User: The target is the ATP-dependent Clp protease adaptor ClpS from a Bacteroidota bacterium.

Target sequence: MNADYINNPKMDEASSKRGGLNKFLILHNDDFHTFDYVVDALVEVCNHDSAQAEQCAYIAHYKGKCDIKKGRFDKLNVMKQELLEKELIVTIE

Starting nanobody, numbered sequentially along the chain: DVQLVESGGGVVQPGGSLRLSCVASGYTIRNSHMGWYRQAPGKEREKVAHITTKGTTEYADSAKGRFTISRDESKNTVYLQMNSLRPEDTAAYYCRAHDLLTADAYWGQGTLVTVSS

Reply: All structures and binding outcomes here are predictions, with no experimental measurements behind them.

User: The first step is L101S in CDR3, where binder Leu101 only grazes target Lys80, Leu84, Val90 and Thr91. Gain, loss, or wash?

Reply: A predicted gain, so this becomes the template. Ser101 rests against target Leu84, and its backbone hydrogen-bonds to Lys80. Binder Leu100 gains a backbone-to-backbone hydrogen bond with target Val90, although some contacts with target Asp31 go. A smaller side chain may let the loop settle closer.

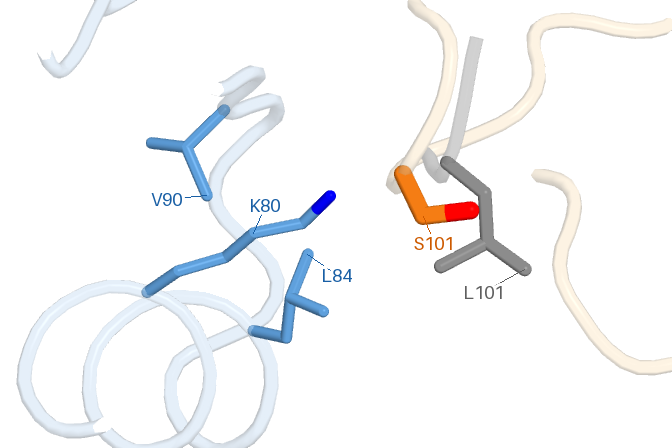
L101S, with the old side chain in gray, the new one in orange, and target Lys80, Leu84 and Val90 in blue. Only one of the repeated predictions is pictured each time, with dashes for its possible hydrogen bonds; the text goes by what most predictions agree on, which may be fewer bonds.

User: Would S101Y, replacing that serine beside target Lys80 and Leu84, beat the template?

Reply: Probably not; it is predicted to fall short. Tyrosine still touches Leu84 and the Asp31 contacts return, but the hydrogen bonds to target Lys80 and Val90 disappear. The ring may be too bulky for a close fit.

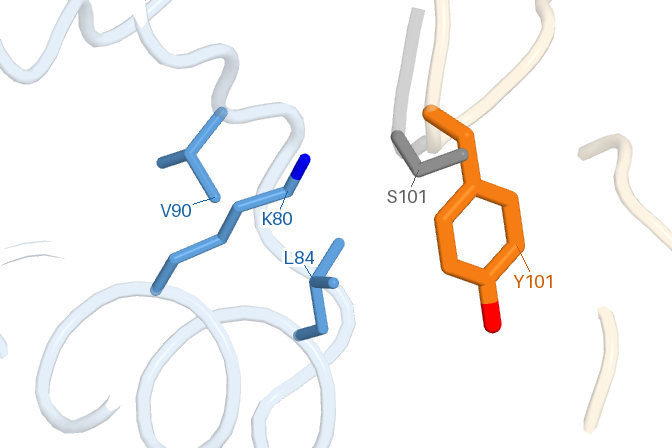
S101Y beside target Lys80, Leu84 and Val90.

User: Binder Leu100 lies against target Glu87 and Ile89 while bonding to the Val90 backbone. Is L100N neutral for binding?

Reply: No, it is predicted to be very detrimental. Asparagine keeps the Val90 bond and touches target Leu84 and Ile89, but binder Thr53 and Ser101 lose their hydrogen bonds to target Glu87 and Lys80, respectively. A polar amide probably suits this greasy patch poorly.

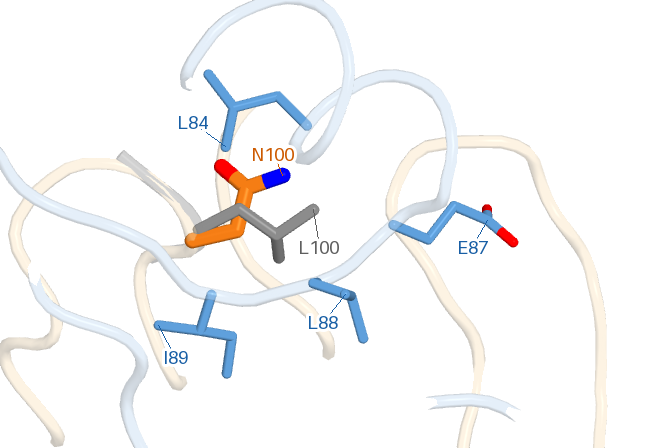
L100N among target Leu84, Glu87, Leu88 and Ile89.

User: Binder His98, also in CDR3, contacts target Ile89. Is H98Y likely to hurt the interaction?

Reply: Yes, the predicted loss is large. Tyrosine still meets Ile89, so the contacts don't explain the drop.

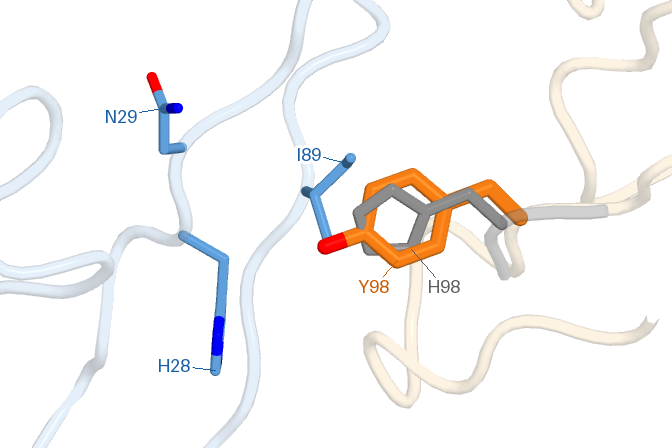
H98Y near target His28, Asn29 and Ile89.

User: S101K replaces the serine touching target Lys80 and Leu84. Does the binder become less sticky?

Reply: Yes, it is expected to be less sticky. Lysine keeps the Leu84 contact but loses the backbone bond to Lys80. Its length may be awkward here, as may its positive charge near a target lysine.

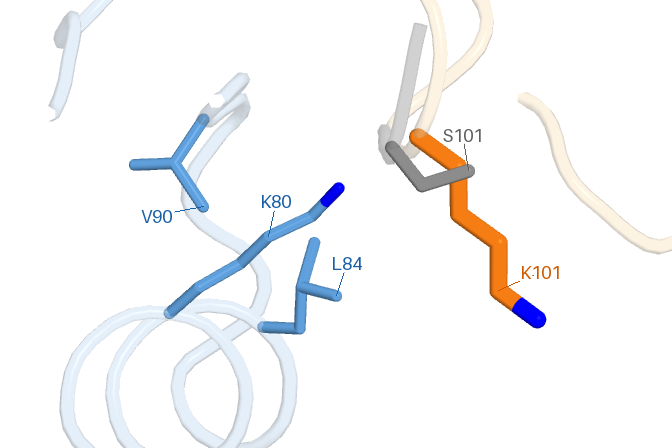
S101K beside target Lys80, Leu84 and Val90.

User: Binder Ala103 in CDR3 sits against target His28. Tighter or looser binding after A103T?

Reply: Much looser, by prediction. No reliable bound arrangement emerges, so there are no new contacts to describe. One possibility is that branched threonine needs more room than alanine's methyl group occupies.

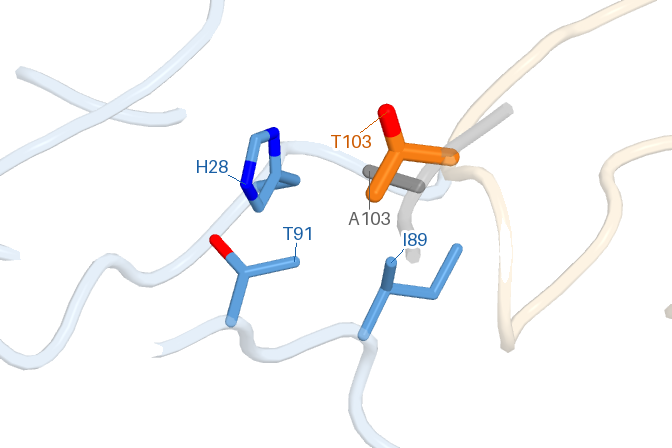
A103T with target His28, Ile89 and Thr91.

User: In CDR2, binder Thr52 touches target Phe32 and Glu87 and hydrogen-bonds to the latter. Quick check on T52P: gain, loss, or wash?

Reply: A predicted loss. Proline only brushes Glu87, and binder Lys54 loses contacts with target Glu85 and Glu87. New hydrogen bonds from binder His33 and Tyr37 apparently don't compensate. Proline has no hydroxyl to offer the carboxylate and may also distort the loop.

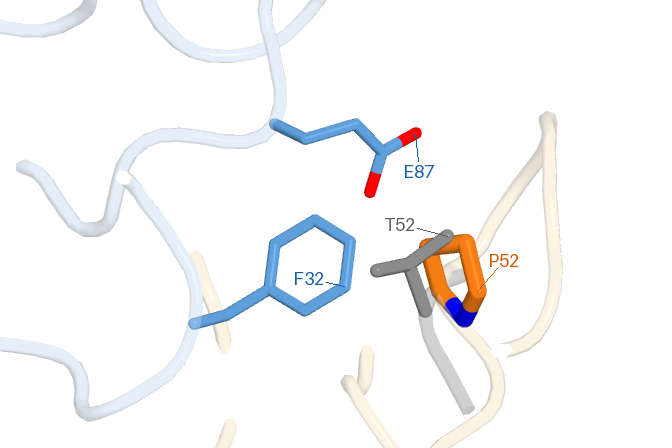
T52P beside target Phe32 and Glu87.

User: A103I replaces the alanine against target His28. If built, would it beat the template?

Reply: Probably not; it is predicted to fall far short. As with threonine, the binder cannot be placed with confidence. Both polar and nonpolar branched residues fare badly, which suggests limited space.

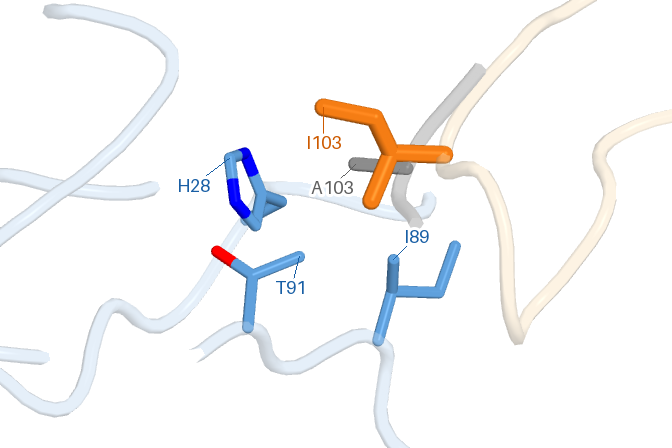
A103I with target His28, Ile89 and Thr91.

User: Binder Thr56 in CDR2 rests on target Phe32. Is T56R a neutral change?

Reply: No, it is predicted to be beneficial, and it joins L101S in the template. Arginine hydrogen-bonds to target His33 and forms a salt bridge with target Glu87, while binder His50 regains contact with target Asp31. The long, positive side chain likely helps by reaching partners that threonine cannot.

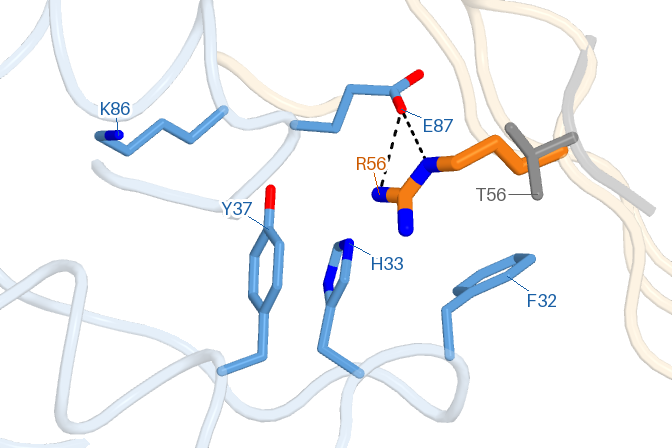
T56R among target Phe32, His33, Tyr37, Lys86 and Glu87.

User: L100F changes the leucine contacting target Glu87, Ile89 and Val90. Is that likely to hurt?

Reply: Yes, predicted binding suffers badly. Phenylalanine only skims target Leu84, Ile89 and Val90. Binder Ser101 loses its Leu84 contact, and binder Thr53 its backbone bond to Glu87. Being hydrophobic seems insufficient, as the rigid ring probably cannot sit where leucine does.

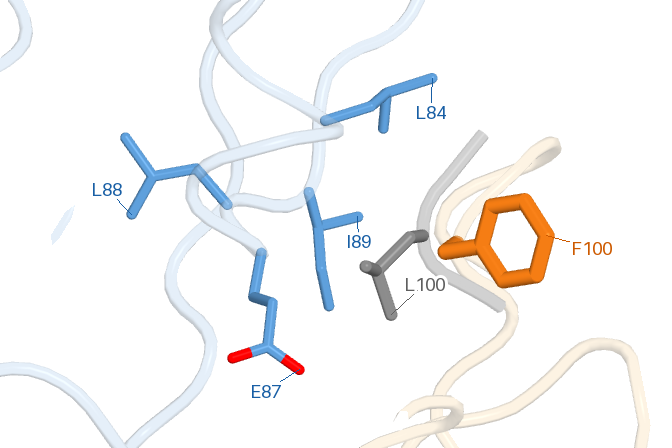
L100F among target Leu84, Glu87, Leu88 and Ile89.

User: Binder His50 in CDR2 touches target Asp31 and Phe32. Does H50V make the binder less sticky?

Reply: No, it is modelled as stickier, and the template takes on Val50. Valine keeps only the Phe32 contact. A compact hydrophobic group may suit that aromatic ring better, though the contacts alone don't account for the gain.

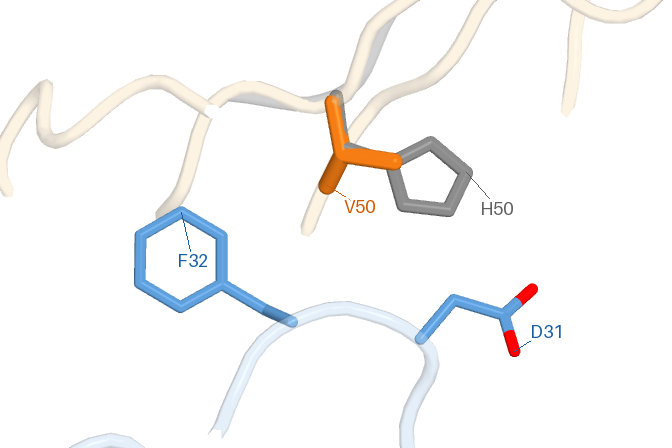
H50V beside target Asp31 and Phe32.

User: Binder Thr53 in CDR2 hydrogen-bonds to target Glu87 through both backbone and side chain. Tighter or looser after T53S?

Reply: Neither, really, in the prediction, so the template keeps threonine. Serine preserves both bonds, though binder Lys54 no longer nestles against target Glu85. With the hydroxyl retained, threonine's methyl group appears dispensable.

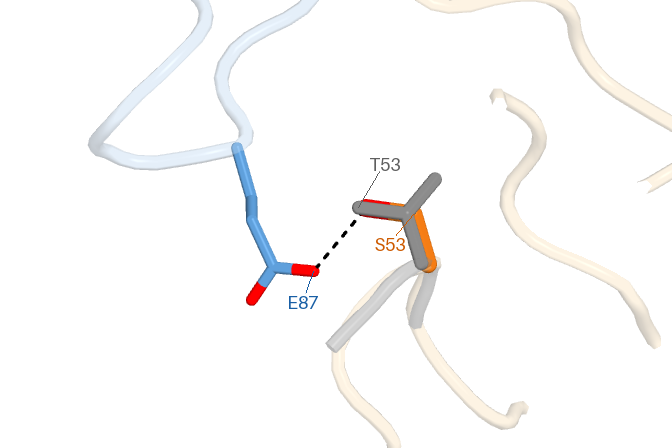
T53S beside target Glu87.

User: S101T alters the serine that touches target Leu84 and bonds through its backbone to Lys80. Gain, loss, or wash?

Reply: A predicted wash, and Ser101 stays. Threonine keeps the Leu84 contact without the Lys80 bond, so that bond seems inessential. Small size, perhaps helped by a hydroxyl, better explains why serine and threonine outdo leucine, tyrosine and lysine.

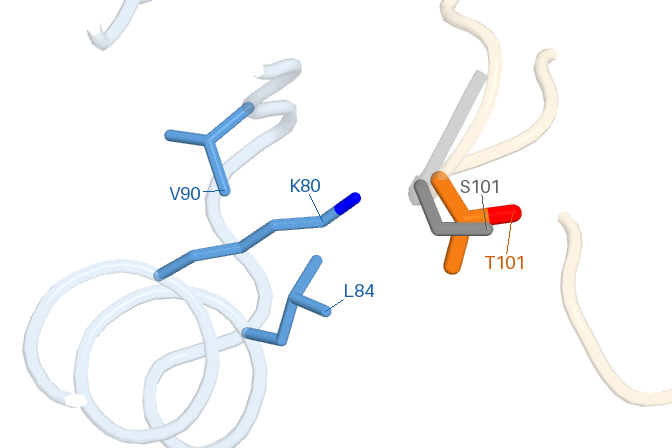
S101T beside target Lys80, Leu84 and Val90.

User: L100V shortens the leucine that meets target Glu87, Ile89 and Val90. Would this variant beat the template?

Reply: Probably not; its computed binding is weaker. Valine retains only the Ile89 contact, and the loop's backbone bonds to target Val90 and Lys80 are lost. It seems too short to fill leucine's place, though it costs less than asparagine or phenylalanine.

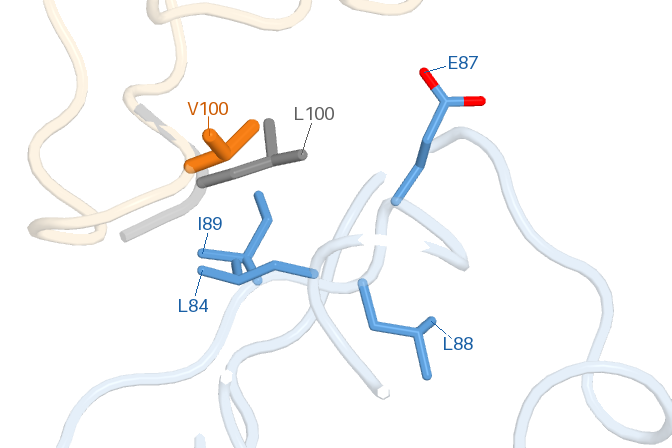
L100V among target Leu84, Glu87, Leu88 and Ile89.

User: T52K replaces the threonine that lies on target Phe32 and bonds to Glu87. Is it neutral?

Reply: No, it is predicted to be highly detrimental. Lysine touches both residues but hydrogen-bonds to target His33 instead of Glu87. Binder Arg56 loses its contacts with all three, suggesting that the lysine crowds or repels its positive neighbor.

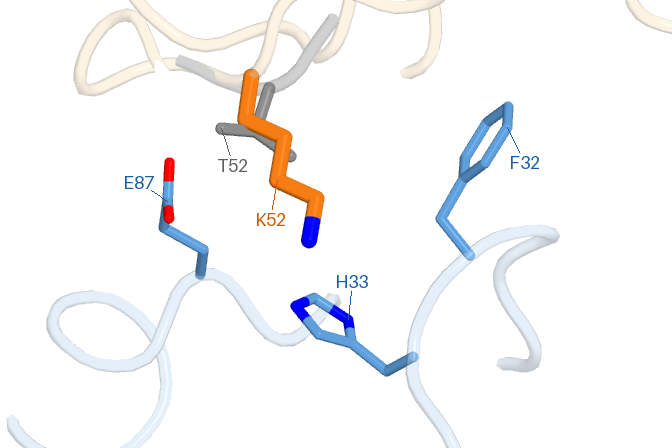
T52K near target Phe32, His33 and Glu87.

User: In the template, binder Arg56 lies on target Phe32, bonds to target His33 and pairs with Glu87. Is the reversion R56T likely to hurt?

Reply: Yes, it is expected to weaken binding. Threonine keeps only the Phe32 contact, which supports the value of arginine's polar interactions with Val50 present too.

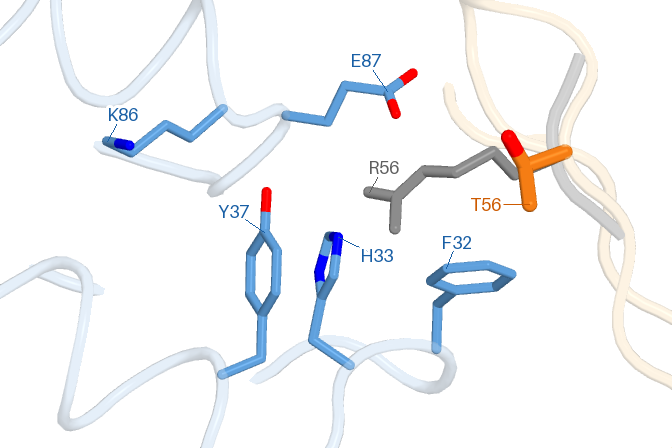
R56T among target Phe32, His33, Tyr37, Lys86 and Glu87.

User: R56V replaces the same arginine at target Phe32, His33 and Glu87. Does the binder become less sticky?

Reply: Yes, less sticky by prediction, so Arg56 stays. Valine touches Phe32 but forms neither the hydrogen bond nor the salt bridge. As with threonine, contact with the ring alone seems a poor substitute.

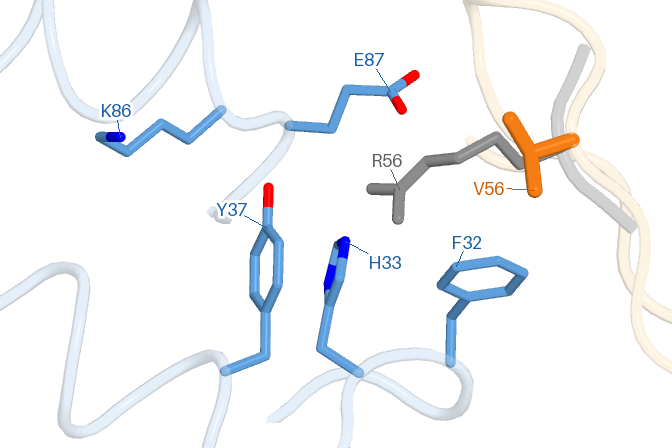
R56V among target Phe32, His33, Tyr37, Lys86 and Glu87.

User: Which design is best overall?

Reply: The template carrying L101S, T56R and H50V, which has a confidently modelled interface and is predicted to bind far better than the start.

Its sequence: DVQLVESGGGVVQPGGSLRLSCVASGYTIRNSHMGWYRQAPGKEREKVAVITTKGRTEYADSAKGRFTISRDESKNTVYLQMNSLRPEDTAAYYCRAHDLSTADAYWGQGTLVTVSS

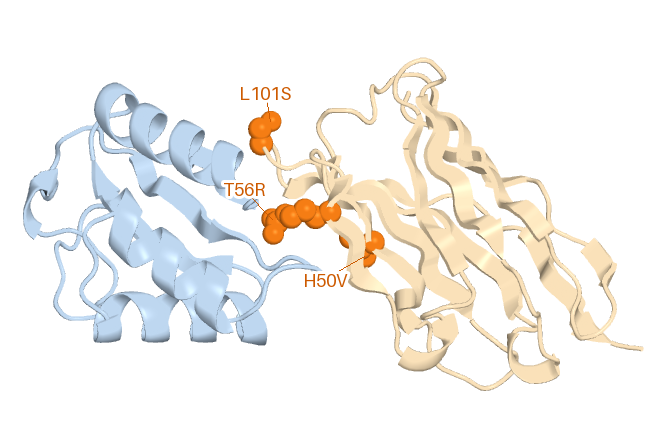
The final complex, with the target in pale blue, the binder in pale orange, and side chains that differ from the start as orange spheres.

User: What does this target want from a binder?

Reply: The predictions favor surrounding target Glu87 with hydrogen-bond donors: threonine at binder position 52, threonine or serine at 53, and arginine at 56, which also reaches target His33. Beside target Phe32, they prefer valine to histidine at binder position 50.

Other modelled contacts come from positions no step changes. Binder His33 bonds to the target's Glu87 backbone, binder Lys54 pairs with target Glu85, and binder Tyr37, Lys47 and Arg96 engage target Asp31.

In CDR3, fit seems decisive. The predictions favor binder His98 and Leu100 against target Ile89, serine or threonine at 101 beside target Leu84, and alanine at 103 against target His28. On the binder, they argue against tyrosine at 98, polar, aromatic or shorter replacements at 100, large side chains at 101, branching at 103, proline or lysine at 52, and short side chains at 56.